# Side-chain changes in a minibinder against a bacterial glyoxalase-family protein

The target was a bacterial glyoxalase/bleomycin resistance/dioxygenase family protein, or possibly one domain of it: MKYMAVLIVVDDIQKSRYFYETILEQKLKMDFGENITFHGDFSIHLKEHFQGIIQGAVNQGRHNNCELYFEHDELENLHTVLQDEGIQFLHSIMEQPWRQKVMRFYDYDGNLIEVGESMDHVAYRLSQEGLEIPEISKTTYLSIPMVKEAIEKYS

The starting design was a 90-residue helical minibinder: GISEEELEDAAEDYIEFITDLIDEQGMPFGGLIISAAESYLSRDGISRKEKIEFMLQDAYLARKSFDLSEELDQEALDLIEELEEILAEN

Co-folded model of the target and the binder:
């Protein structure tokens, strides 16, 4: 058995394309009209068509039982953009015990999205806050070589 | 304007192309995608010109998004030529 992709169901295909392509900066692979495929790989699919295919109702809502995860280093800027777009948050930016900043919000159809700082950026940020490499390694669960490489990447 | 026959012929060629694309590239959801494309092209609220432009954009996007075989790339180019000719005449 081979994992291939996820498909998420949306009410308004072009509005959701704007959300994933423009707001979340996802790369379009193909636009088939009522299915749009993005690199990564995931697709969005028109609810009306999908309900015909499954011969049943799609049960949409903020169920919090699945999420799409993305990485973005400039969370504060994205948070502002999402607020201006009227996006509903499950929670604002918060720091995890492993020092990663994350936020969770919903697409227009109630699908849960998590955006987190890359762990390389976490290591870099902590070094700029004055933490030494061994301490960064311990708190982030990154190896010392990974911390060094991450700091070099952003310097 | 674009005739119904021109649209139907173009749509047939486009469906054949995306079928070949899905098969060659091993794309998931193949039958579902083809059904979704057919449903889109059947909508009354989308003009014939918009449908031709949609298919044209897809042919270009396939060439950009995938590393196509020579045969499939030529199929995309043939489809592009057909669709551009329809737009140029209308």
């Amino acid at each position: 058995m081979k994992y291939m992709a996820v498909l998420i169901v949306v009410d308004d295909i072009q509005k959701s394309r704007y959300f994933y392509e423009t707001i979340l900066e996802q790369k379009l692979k193909m636009d088939f009209g009522e299915n749009i495929t993005f690199h990564g790989d995931f697709s969005i699919h028109l609810k009306e068509h999908f309900q015909g295919i499954i011969q049943g109702a799609v049960n949409q809502g903020r169920h919090n039982n699945c999420e799409l995860y993305f990485e973005h280093d400039e969370l504060e800027n994205l948070h502002t953009v999402l607020q201006d777009e009227g996006i509903q948050f499950l929670h604002s930016i918060m720091e995890q015990p492993w020092r990663q900043k994350v936020m969770r919000f919903y697409d227009y159809d109630g699908n849960l999205i998590e955006v987190g700082e890359s762990m390389d950026h976490v290591a870099y940020r902590l070094s700029q806050e004055g933490l030494e490499i061994p301490e960064i390694s311990k708190t982030t669960y990154l190896s010392i070589p990974m911390v060094k490489e991450a700091i070099e990447k952003y310097s | 304007g674009i005739s119904e026959e021109e649209l139907e012929d173009a749509a047939e060629d486009y469906i054949e192309f995306i079928t070949d694309l899905i098969d060659e590239q091993g794309m998931p959801f193949g039958g579902l995608i083809i059904s979704a494309a057919e449903s889109y092209l059947s909508r009354d609220g989308i003009s014939r010109k918009e449908k031709i432009e949609f298919m044209l954009q897809d042919a270009y996007l396939a060439r950009k998004s995938f590393d196509l075989s020579e045969e499939l790339d030529q199929e995309a180019l043939d489809l592009i030529e057909e669709l551009e000719e329809i737009l140029a005449e209308n």

The site centred on target residues Leu28 to Glu34, a short strand and its adjoining loops. It extended to Met4 and Leu7 and to a helix bearing Glu48, His49 and Ile53. Nothing was tested at the bench, and all structures and effects on binding are model predictions. Each variant was made from, and compared with, the best design so far.

## The third helix and the binder's loops

The first variant changed alanine 62 to glutamate, where the third helix rested on target Met30. This was expected to hurt binding severely. No reliable pose emerged, perhaps because a longer, charged side chain suited this close hydrophobic contact poorly.

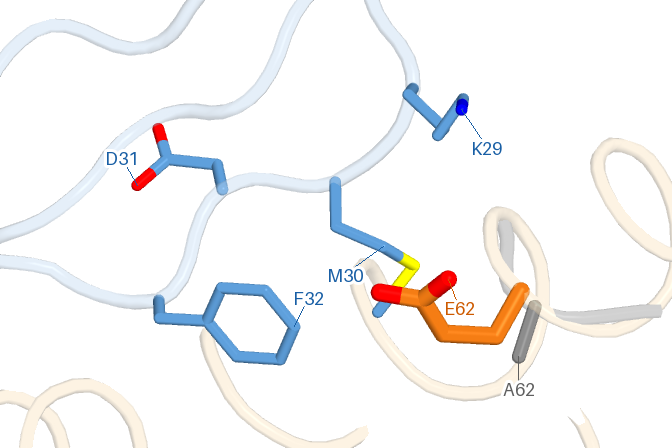
Alanine 62 to glutamate, overlaid on the earlier pose near target Lys29 to Phe32, with the old side chain gray, the new one orange and target residues blue. Only one of the repeated predictions is pictured each time, with dashes for its possible hydrogen bonds; some don't hold up in repeat predictions, and the text doesn't count them.

The next combined proline 28 to leucine, arginine 43 to tyrosine and leucine 61 to glycine. Loop residues Pro28 and Arg43 had respectively touched target Met4 and formed salt bridges with target Glu34 and Glu48; Leu61 had covered target Leu28 to Met30. The set was expected to hurt. Its placement was uncertain, and lost charge pairing or lost packing could have been responsible.

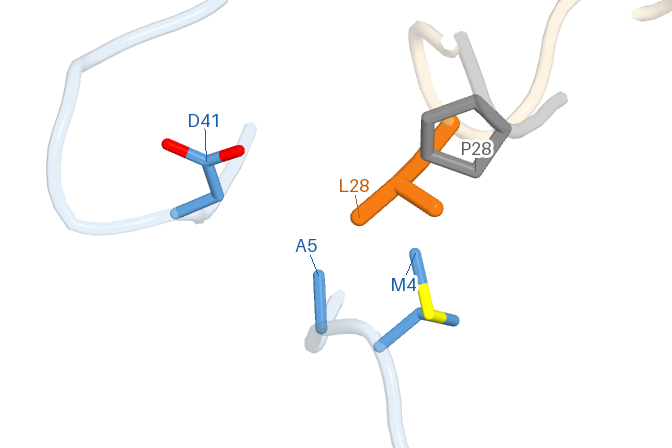
Proline 28 to leucine, near target Met4, Ala5 and Asp41.

## Around target Phe32

Tyrosine 14 to phenylalanine, isoleucine 33 to phenylalanine, alanine 37 to phenylalanine and phenylalanine 54 to arginine came together. Ile33 had lain against target Phe32, Tyr14 and Ala37 had grazed it, and Phe54 had spanned target Asp31 to Gly33. Together they were expected to hurt. The model could not place this variant firmly; the added rings may have crowded Phe32.

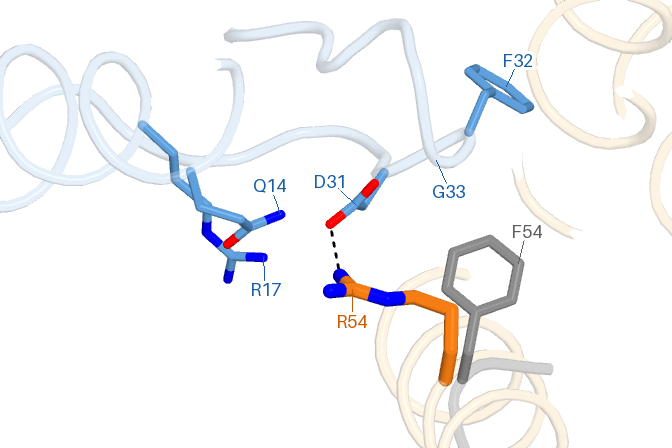
Phenylalanine 54 to arginine, near target Arg17 and Asp31 to Gly33.

Phenylalanine 54 to tyrosine altered only the ring lying over target Asp31 to Gly33. It was expected to hurt, and gave no dependable pose. Possibly the rigid ring held its new hydroxyl where no partner was available.

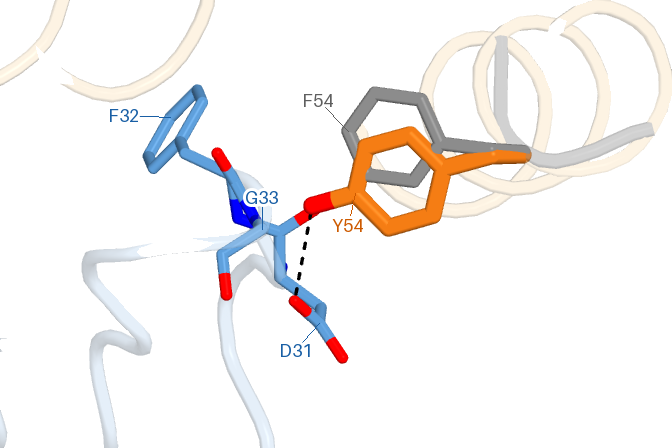
Phenylalanine 54 to tyrosine, beside target Asp31, Phe32 and Gly33.

Phenylalanine 54 to aspartate, leucine 61 to alanine and serine 65 to valine followed. These third-helix residues had lined target Leu28 to Gly33, with Ser65 hydrogen-bonded to the backbone of Lys29. The model expected the combination to hurt and left its position unresolved. Repulsion from target Asp31, reduced packing and the missing hydroxyl were all plausible causes.

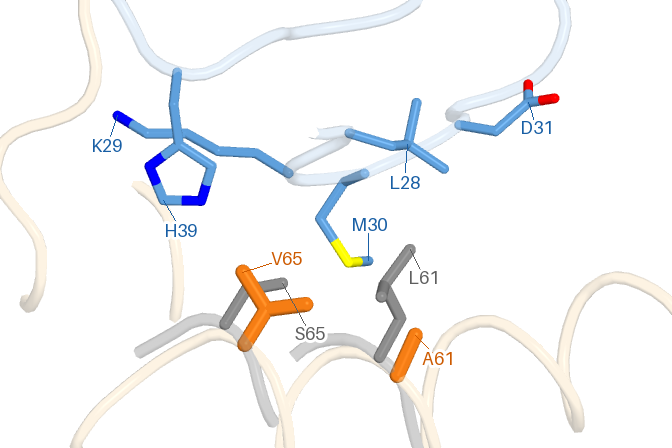
Serine 65 to valine and leucine 61 to alanine, near target Leu28 to Asp31 and His39.

## The Pro28 loop and the second helix

Proline 28 to leucine was then made alone, at the contact with target Met4. It was expected to hurt badly. With no trustworthy pose, one can only infer that proline's ring had held the loop in a useful shape.

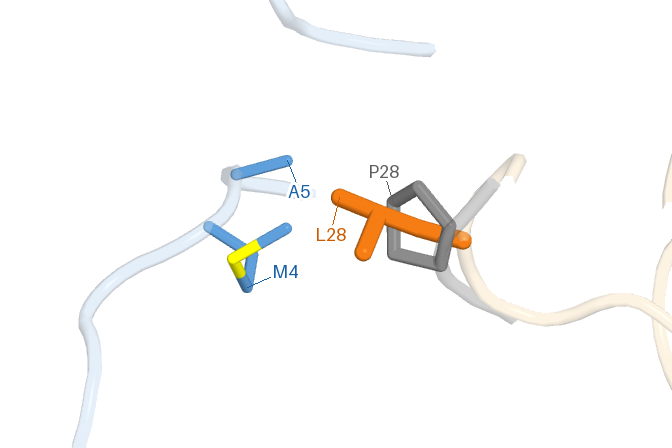
Proline 28 to leucine, beside target Met4 and Ala5.

The second helix received isoleucine 33 to leucine, alanine 36 to tyrosine and tyrosine 40 to serine. The original residues had covered target Phe32 to Glu34, and Ala36 had made a backbone hydrogen bond to target His49. These changes were expected to hurt. No clear arrangement was found; bulk at position 36 and a gap at 40 may have spoiled the fit.

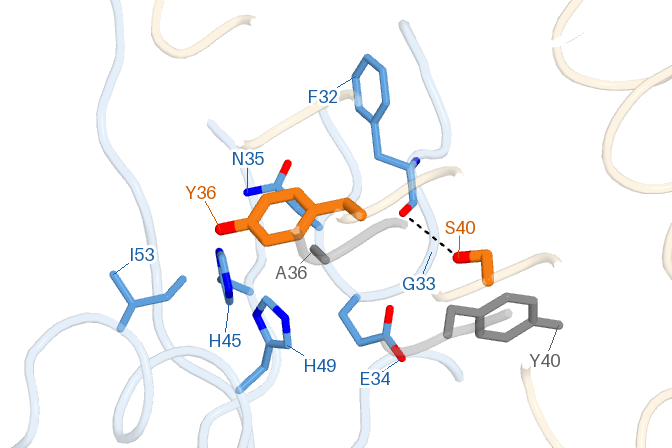
Alanine 36 to tyrosine and tyrosine 40 to serine, near target Phe32 to Asn35 and His49.

Another variant joined leucine 21 to glutamate, isoleucine 33 to methionine, serine 35 to tyrosine and leucine 61 to phenylalanine. Both leucines had touched target Met30, Ile33 had met target Phe32, and Ser35 had hydrogen-bonded to target His49. This group was expected to hurt. The pose was doubtful, and charge beside Met30 or crowding at His49 might explain the result.

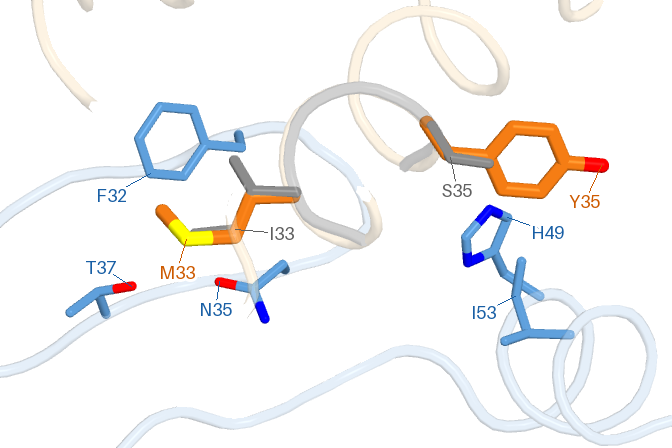
Serine 35 to tyrosine and isoleucine 33 to methionine, overlaid on the earlier pose near target Phe32, His49 and Ile53.

## Along target Leu28 to Asp31

Phenylalanine 54 to arginine, now by itself, replaced the ring over target Asp31 to Gly33. It was expected to help greatly and was carried forward. Arg54 formed a salt bridge with target Asp31, and binder Asp58 gained a hydrogen bond to that residue's backbone. These gains apparently outweighed the like charge of nearby target Arg17, and suggested that the earlier variant containing Arg54 had suffered from its other changes.

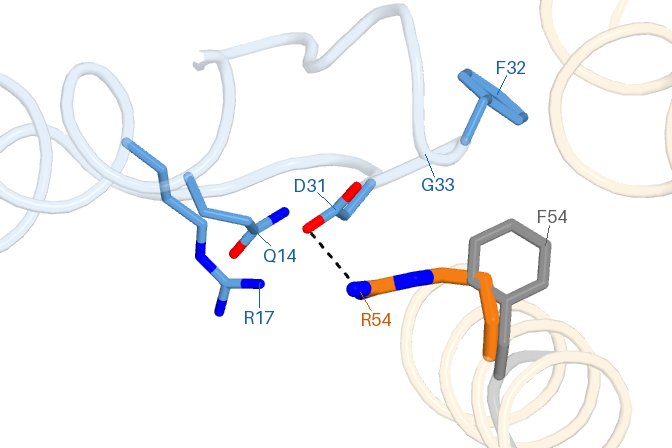
Phenylalanine 54 to arginine, with target Gln14, Arg17 and Asp31 to Gly33.

Next came isoleucine 33 to glycine, arginine 43 to valine, arginine 54 to glutamate and leucine 61 to tyrosine. The arginines had supplied the salt bridges, while Ile33 and Leu61 had contacted target Phe32, Leu28 and Met30. The set was expected to hurt severely. It had no convincing pose, plausibly in part because the target's acidic residues had lost their partners.

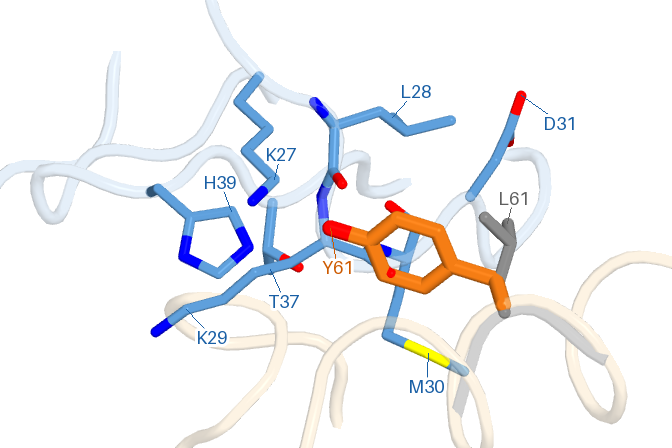
Leucine 61 to tyrosine, overlaid on the earlier pose near target Lys27 to Asp31 and His39.

Proline 28 to alanine, arginine 54 to glutamate and aspartate 58 to tyrosine were then combined. Pro28 had rested on target Met4 and Ala5, Arg54 had paired with target Asp31, and Asp58 had touched target Met30 and bonded to the Asp31 backbone. Again the changes were expected to hurt greatly, with no settled pose. Glu54 may have repelled Asp31, although it was never tried alone.

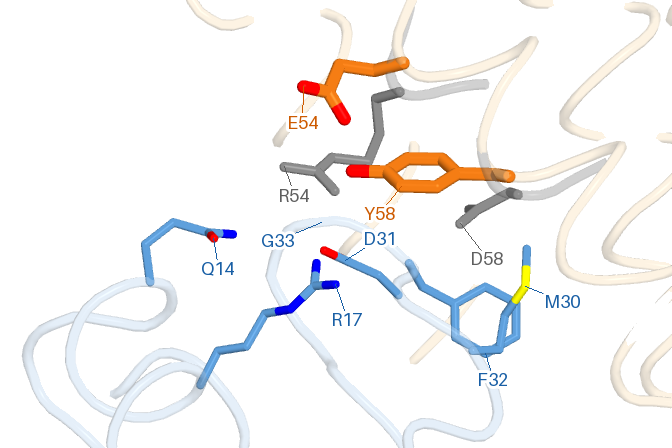
Aspartate 58 to tyrosine and arginine 54 to glutamate, near target Arg17 and Met30 to Gly33.

Aspartate 58 to asparagine and serine 65 to asparagine altered residues bonded to the target backbone at Asp31 and Lys29, respectively. The pair was expected to help and was kept. Both bonds survived. Asn58 also packed against target Asp31, while Asn65 added a bond to the target Leu28 backbone and touched His39. Neutral amides probably suited this exposed backbone, though their contributions were not separated.

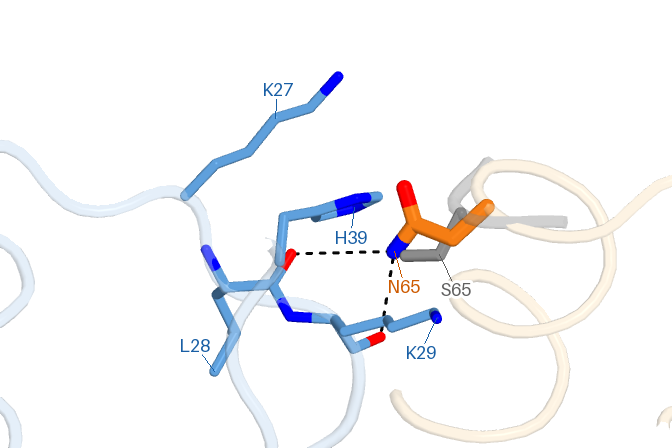
Serine 65 to asparagine, beside target Lys27 to Lys29 and His39.

Alanine 36 to valine, leucine 61 to valine and asparagine 65 to serine followed. The outgoing residues had contacted, in turn, target Glu34, Leu28 and Met30, and the Leu28 and Lys29 backbone. This variant was expected to hurt badly and could not be positioned reliably. Valine favors helices less than alanine or leucine, which may have compounded the loss of the amide.

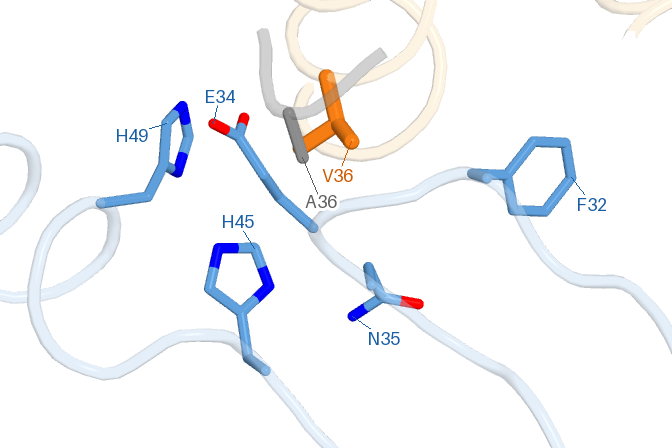
Alanine 36 to valine, near target Phe32, Glu34, His45 and His49.

## The margins of the interface

Glycine 31 to aspartate, alanine 37 to methionine, aspartate 44 to glutamate and glutamine 57 to asparagine came next. Ala37 had brushed target Phe32, and Gln57 target Arg17 and Asp31; the others had no persistent contact. The set was expected to help and was retained. Among the new residues only Met37 made steady contact, against target Phe32. Binder Arg54 also reached target Gly33, while binder Phe66 lost touch with target Lys29. Flexible methionine may have filled spare room, but no variant isolated it.

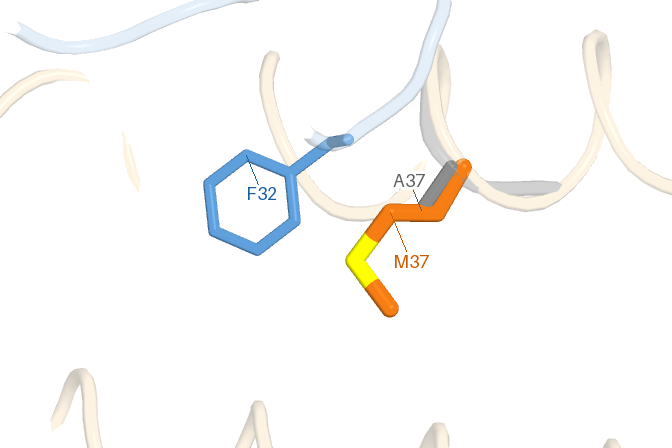
Alanine 37 to methionine, beside target Phe32.

Glutamate 16 to aspartate, glycine 26 to aspartate and lysine 64 to glutamate involved residues with no lasting target contact, apart from Gly26 skimming Met4. They were expected to help and were adopted. Asp26 only grazed target Lys2 and Met4, and the others stayed clear, so the contacts did not explain the gain.

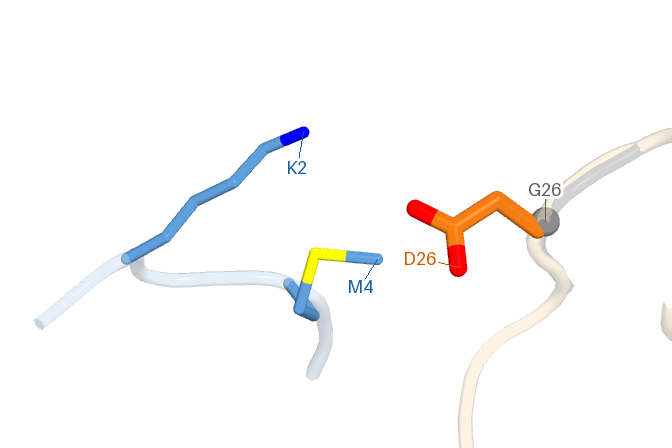
Glycine 26 to aspartate, near target Lys2 and Met4.

## What the target favored

That last variant was the best overall, with a confidently modelled interface and a large predicted advantage over the start: GISEEELEDAAEDYIDFITDLIDEQDMPFGDLIISAMESYLSREGISRKEKIERMLNNAYLARENFDLSEELDQEALDLIEELEEILAEN

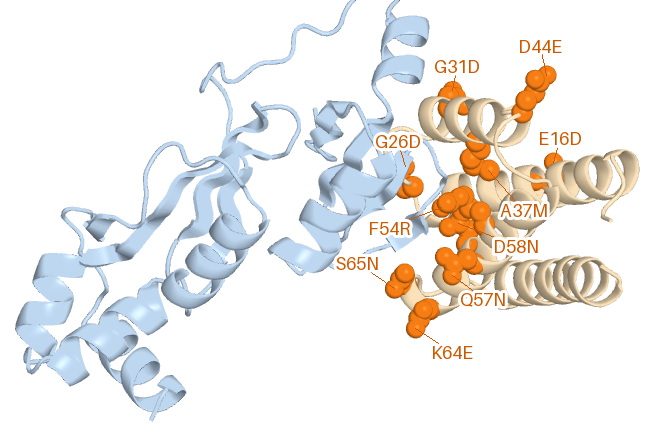
The final complex, with the target pale blue, the binder pale orange and side chains that differ from the start as orange spheres.

The predictions favored a hydrophobic centre with polar partners around it. Binder Ile18, Ile33 and Met37 surrounded target Phe32, and Leu61, Ala62 and Phe66 covered target Met30. Binder Pro28 and Phe29 lay along target Met4 to Leu7, Leu32 met target His45 and Ile53, and Ala36 and Tyr40 rested on target Glu34.

The clearest predicted gain came from arginine at 54, opposite target Asp31. Asparagines at 58 and 65 were favored as a pair for backbone hydrogen bonds. Binder Arg43 retained its salt bridges to target Glu34 and Glu48, and Ser35 and Ser39 bonded to target His49 and Glu34.

Single changes argued against glutamate at 62, leucine at 28 and tyrosine at 54. On the weaker evidence of combined changes, the predictions also disfavored acidic residues at 54, larger residues at 35 or 36, and replacing Ile33, Arg43 or Leu61.